Side-chain edits to a minibinder for ribosomal protein uL14

An arginine sits beside a patch of isoleucines on the strands of large ribosomal subunit protein uL14, placing a positive charge next to a nonpolar surface. This site is the target of an 88-residue minibinder. All structures and binding outcomes here are computed, not measured.

Target sequence: MAKRGAKVSGVSYRLHITPGIFVGSLVKVSDNSGAQLAKIIGVIRAKTVWRRIPGAAVGDMVIVSIREGRPELRKQIMRGIVIRQKRPYRRPDGTWIAFEDNAIVIVSPEGDPKGSEIRGPVAKEAADRWPRIASMATMIV

Starting binder: GDYIYDEDGNPWIYDPGLGRYLLFLIPYEEYEELDEEEFVQVLMILYEQMPDFRERLLEYFGVEEGDEERIREKLRRFYERVFRRRRQ

The predicted pose of the binder on its target:
Amino acid sequence: MAKRGAKVSGVSYRLHITPGIFVGSLVKVSDNSGAQLAKIIGVIRAKTVWRRIPGAAVGDMVIVSIREGRPELRKQIMRGIVIRQKRPYRRPDGTWIAFEDNAIVIVSPEGDPKGSEIRGPVAKEAADRWPRIASMATMIV
Amino acid sequence: GDYIYDEDGNPWIYDPGLGRYLLFLIPYEEYEELDEEEFVQVLMILYEQMPDFRERLLEYFGVEEGDEERIREKLRRFYERVFRRRRQ
Repeated sequence: MAKRGAKVSGVSYRLHITPGIFVGSLVKVSDNSGAQLAKIIGVIRAKTVWRRIPGAAVGDMVIVSIREGRPELRKQIMRGIVIRQKRPYRRPDGTWIAFEDNAIVIVSPEGDPKGSEIRGPVAKEAADRWPRIASMATMIV
Repeated sequence: GDYIYDEDGNPWIYDPGLGRYLLFLIPYEEYEELDEEEFVQVLMILYEQMPDFRERLLEYFGVEEGDEERIREKLRRFYERVFRRRRQ
């Protein structure tokens, strides 16, 4: 008997994004939250079972430690959403996309940006998953 | 640290205070870099954002879901038992 919640069936389209950011990576914070540089500590997923080293792709929520920025933010643990990645990935239309940097925006638990401004382009995959990021983006690529 | 990996590659960390292993979702080496408050913050984020992890953590510590301060207390004690280093 096939089990409910069949893996990979129809609802696995986010698996098309090749992970480009890993635990330990330093990423730019592209907003006006006050944070400038962050280290990835963890990647938030729907399931609790991990394979070896978790990787993040555009549109994923991550746990970060702030490494540069306003003094009150340094060393704080925060949430971010990946809006750009350097690692190329393939879109359903066959196009390959790569951004010039790895970037996040700082967010609340619900995915609402902490700042009032997102700097630079936002990958469509992130905008599709996070409406508040989409509404705040000046350019969606 | 004192941990093992299961068949899927997930790290399980031994808790000498409870005499059993707890499943964690972040590589052990990253936890070693955190101080106690950072560790608690990271684990509470996982608790808040991941329902399956939340259920496992509550079961492991024997705490009711609404008692977040007790969960934090259990995490602090876990950190002390597992990650505290001797002074050099």

Each round edits the current lead, the best-ranked binder so far.

Problem 1. Binder loop residue L25 rests against target T48 and W50. What does L25->W do?

Solution. It ranks worse. The variant cannot be placed reliably, so its contacts are unknown, but the indole may be too bulky here.

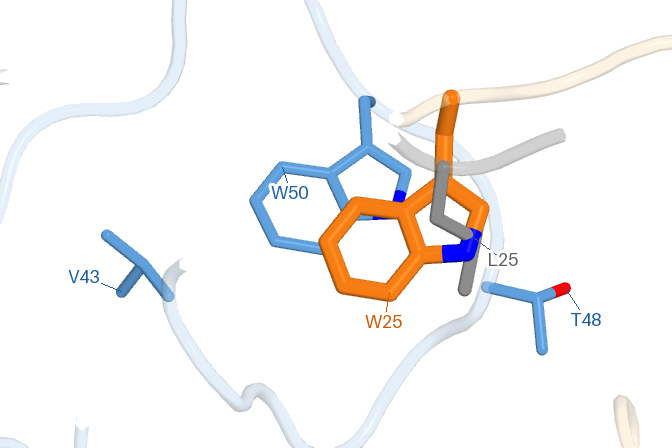
L25->W overlaid on the earlier pose, with the old side chain gray, the new one orange and target T48 and W50 blue. Dashes in these pictures mark polar contacts in a single prediction; a bond that most other predictions lack is treated as absent in the text.

Problem 2. Binder I26 lies against target I41 and G42, binder E33 pairs with target K39, and binder F53 grazes target T48. How does I26->L + E33->D + F53->M fare?

Solution. It ranks far worse, with no dependable pose. The shorter aspartate may struggle to reach the lysine, though any of the edits could be responsible.

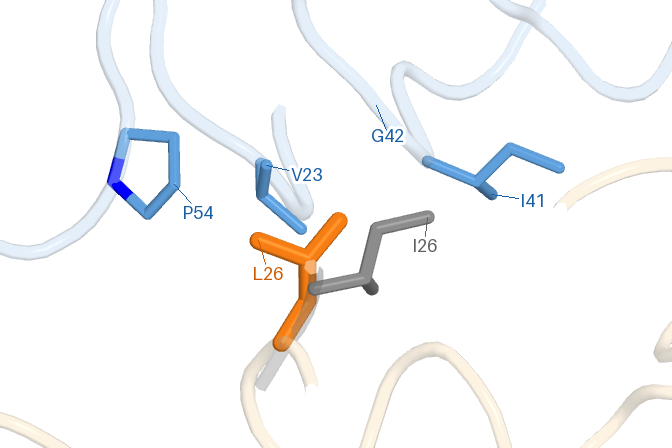
I26->L near target V23, I41, G42 and P54.

Problem 3. L34, in the loop after binder helix 1, has no lasting target contact. Does L34->Q matter?

Solution. It is predicted to destabilize the complex greatly, and the pose becomes uncertain. Target contacts do not explain this; leucine may support the binder's own fold.

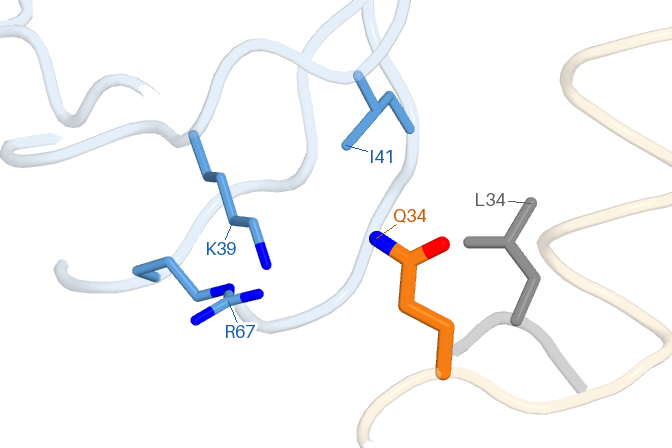
L34->Q near target K39, I41 and R67.

Problem 4. Binder M50 nestles against target I44, R45 and W50. Binder D8 brushes the target's V49 to R52 loop, and binder F53 grazes target T48. What follows from D8->V + M50->V + F53->T?

Solution. The variant ranks worse and has no clear placement. Valine may lack methionine's reach, but that edit is not tested alone.

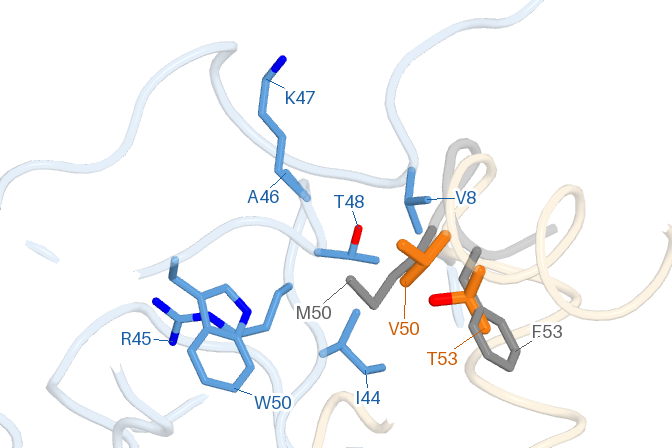
M50->V + F53->T near target I44, R45, T48 and W50.

Problem 5. I45, on binder helix 2, contacts target I63 and R79. Binder R56 skims target T48 and V49, while binder L34 has no steady partner. Where does L34->F + I45->M + R56->E rank?

Solution. Far worse, without a trustworthy pose. Flexible methionine could fit the patch less snugly, though the other edits may matter as much.

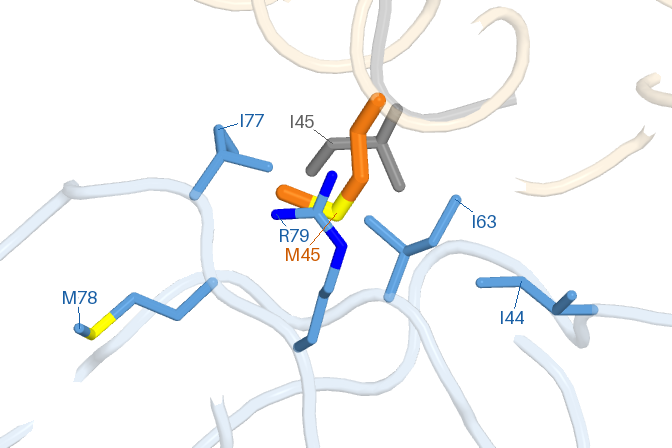
I45->M overlaid on the earlier pose, near target I63, I77 and R79.

Problem 6. Q49, on binder helix 2, touches target I44, M61 and P109 and hydrogen bonds to that proline's backbone. What is expected of Q49->L?

Solution. It is predicted to destabilize the complex severely. No reliable pose emerges. Leucine cannot donate a hydrogen bond, suggesting that nonpolar contact alone is insufficient here.

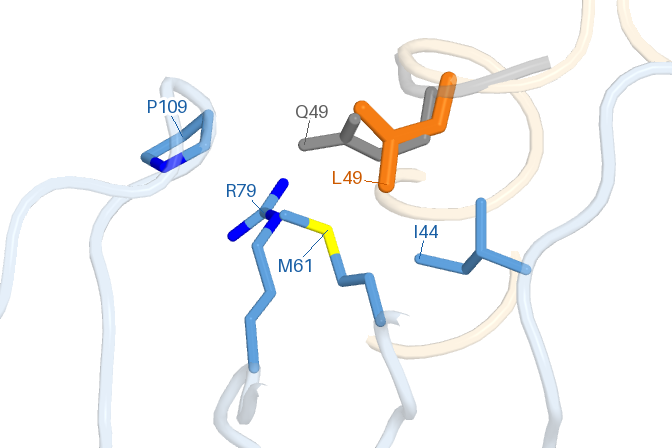
Q49->L overlaid on the earlier pose, near target I44, M61 and P109.

Problem 7. Binder I45 still meets target I63 and R79. How does I45->Q compare?

Solution. It ranks far worse, and its placement is unresolved. Burying a polar amide against hydrocarbon probably costs hydrogen bonds to water without replacing them.

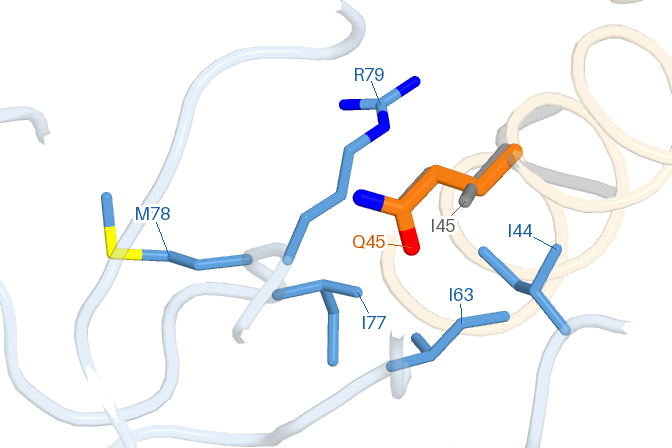
I45->Q overlaid on the earlier pose, near target I63, I77 and R79.

Problem 8. E38, early in binder helix 2, leans on target I77. What does E38->Q bring?

Solution. It ranks better and becomes the current lead. Q38 keeps that contact and hydrogen bonds to the backbone of target K75, plausibly because an amide can donate where a carboxylate cannot. The pose also shifts, bringing binder I13 to target W50 and binder D15 to target R52 and I53.

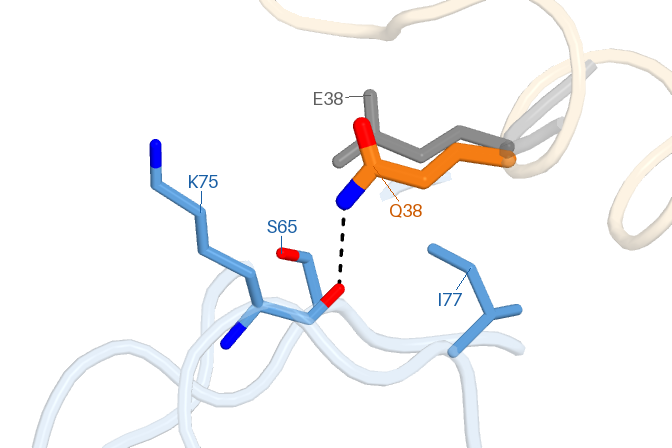
E38->Q near target S65, K75 and I77.

Problem 9. Binder I26 and L34 now graze target I53 and I77, respectively, and binder R56 lies on target W50. What happens with I26->Y + L34->M + R56->A?

Solution. The combination ranks far worse. In a shifted pose, Y26 meets target P54, M34 brushes target I41 and A56 has no steady partner. Binder I13 and D15 also lose their new contacts. A looser hold on the target's W50 loop may contribute, but no edit is isolated.

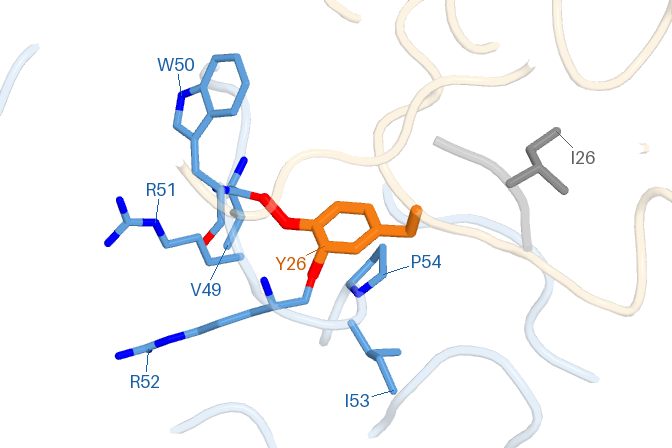
I26->Y near target W50, I53 and P54, with the old binder overlaid on the new pose.

Problem 10. F53, on binder helix 3, only skims target T48. How does F53->Y rank?

Solution. Far better, and it is carried forward. Y53 makes no lasting target contact, so the hydroxyl's role is unexplained. The benefit may come through a shifted pose: binder D8 forms a backbone hydrogen bond with target R52, and binder I26 and Q49 regain target G42 and M61, while binder I13 and D15 disengage.

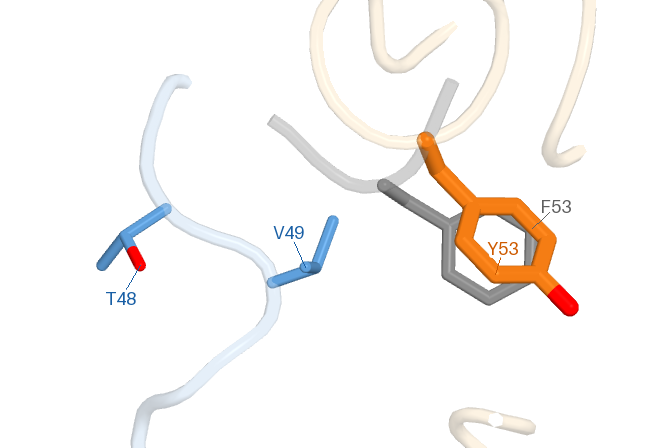
F53->Y near target T48 and V49.

Problem 11. Binder V42, on helix 2, sits against target I63 and I77; binder G17 and Y31 have no steady target partners. What comes of G17->E + Y31->L + V42->A?

Solution. The set is predicted to stabilize the complex and becomes the current lead. A42 touches the patch only lightly, and E17 and L31 remain unengaged. Binder Q41 gains hydrogen bonds to target Q76 and the I77 backbone. Alanine might let the helix settle closer, but the credit belongs to the set.

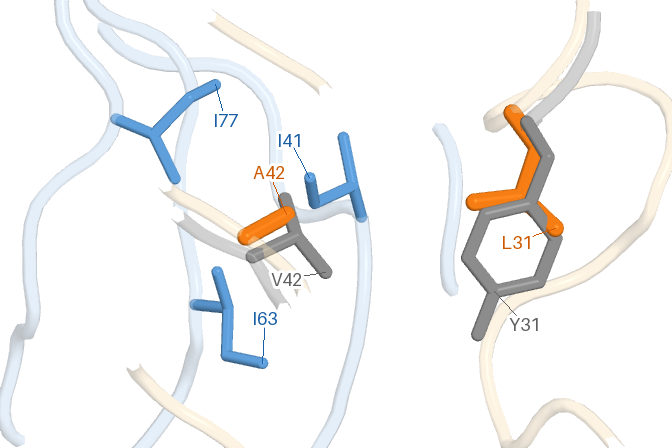
V42->A + Y31->L with target I41, I63 and I77.

Problem 12. L46, on binder helix 2, contacts target I63. What does L46->M change?

Solution. The ranking is about the same, so the current lead stays. M46 keeps the contact, suggesting that either nonpolar side chain serves.

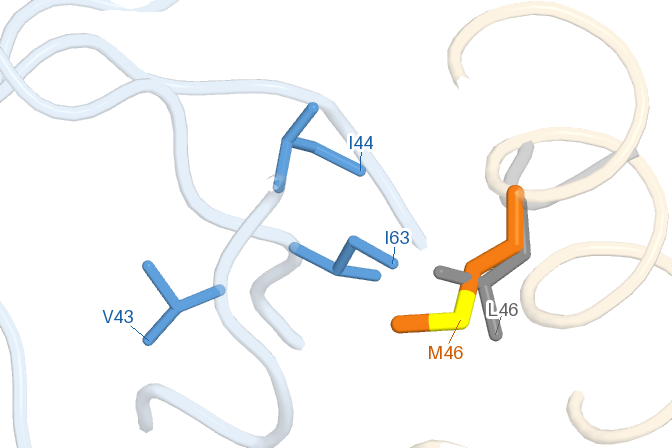
L46->M near target V43, I44 and I63.

Problem 13. Binder loop residue P27 rests on target V23. How does P27->G fare?

Solution. It ranks about level and is not kept. G27 brushes target R52. Binder E30 loses its salt bridge and binder Q49 its bond to target P109, but new contacts with target V23, K47 and W50 may compensate.

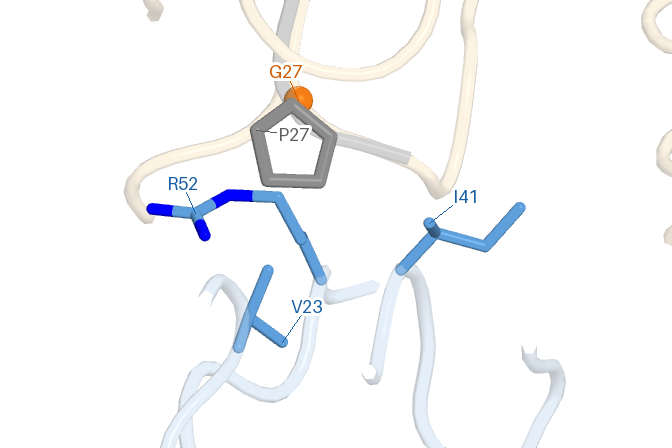
P27->G near target V23, I41 and R52.

Problem 14. D52, on binder helix 3, grazes target K47 and T48. What is the effect of D52->L?

Solution. Predicted stability hardly changes, and the current lead stands. Binder L52 and Y53 both reach target W50, a loop contact perhaps too exposed to add much.

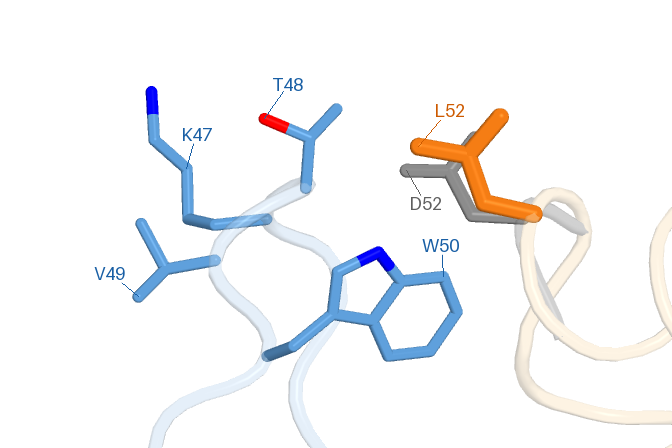
D52->L near target K47, T48 and W50.

Problem 15. Q41, on binder helix 2, lies against target I77 and hydrogen bonds to its backbone and to target Q76. Where does Q41->F land?

Solution. It is predicted to destabilize the complex greatly. F41 still touches target I77 but can form neither bond, the likely cause. Binder I45 also loses target I77 and M78, and binder Q49 its hydrogen bond to target R79.

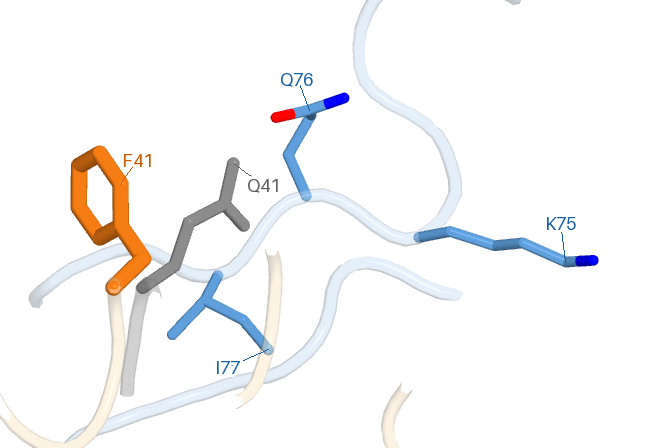
Q41->F near target K75, Q76 and I77.

Problem 16. Binder loop residue D8 lightly touches target R51 and R52. What does D8->Q do?

Solution. It ranks about the same and is set aside. Q8 contacts target V49, W50 and R51, with backbone hydrogen bonds to target R52 and I53. The cost of ordering these loops may offset the added contacts.

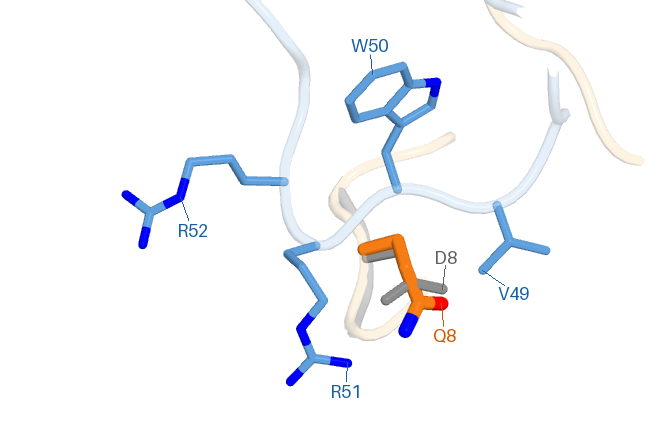
D8->Q near target V49, W50, R51 and R52.

Problem 17. Binder L25 now has no persistent target contact. How does L25->I compare?

Solution. The ranking barely moves, leaving the current lead in place. I25 is equally unengaged, which probably makes this conservative swap easy to tolerate.

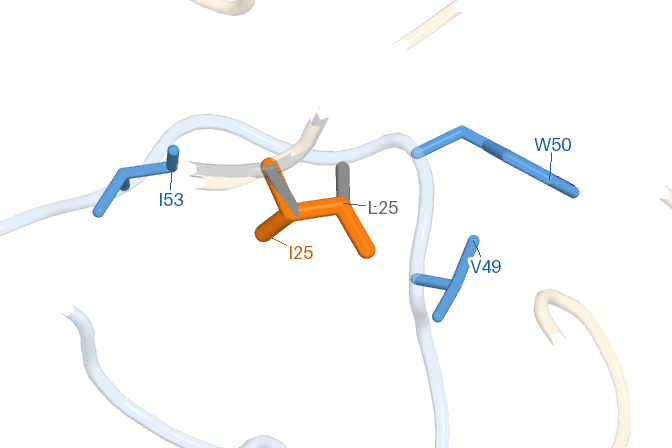
L25->I near target V49, W50 and I53.

The best design overall comes from round 11 and carries G17->E + Y31->L + E38->Q + V42->A + F53->Y. It ranks far better than the start, with a confidently predicted interface.

Final binder: GDYIYDEDGNPWIYDPELGRYLLFLIPYEELEELDEEQFVQALMILYEQMPDYRERLLEYFGVEEGDEERIREKLRRFYERVFRRRRQ

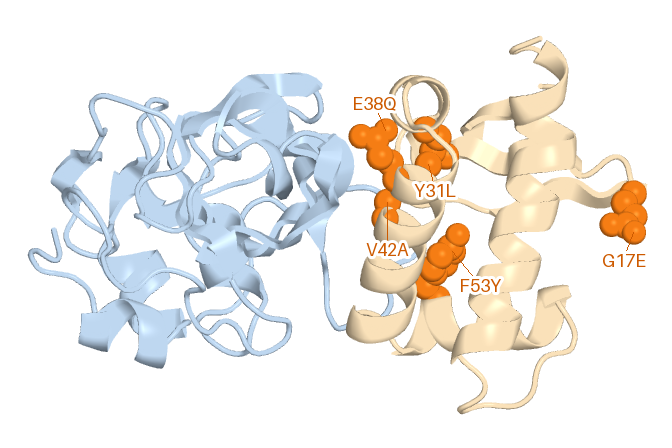
The final complex, with the target pale blue, the binder pale orange and side chains that differ from the start as orange spheres.

The predictions favor a helix laid across the target's strands, combining nonpolar packing with amide hydrogen bonds. Binder isoleucine 45 and leucine or methionine 46 cover target I63, while binder glutamines 38, 41 and 49 bond to the backbone of target K75, I77 and P109. Around them, binder E30, E33 and E48 pair with the target's basic K39, R67 and R79, and binder M50 covers target I44. Tyrosine is favored at binder position 53 for unclear reasons, and alanine at 42 is supported only alongside its companion edits.

The predictions disfavor glutamine in place of binder L34 or I45, nonpolar replacements for binder Q41 or Q49, and tryptophan at binder position 25. Extra contact with the target's W50 loop brings no clear predicted gain on its own.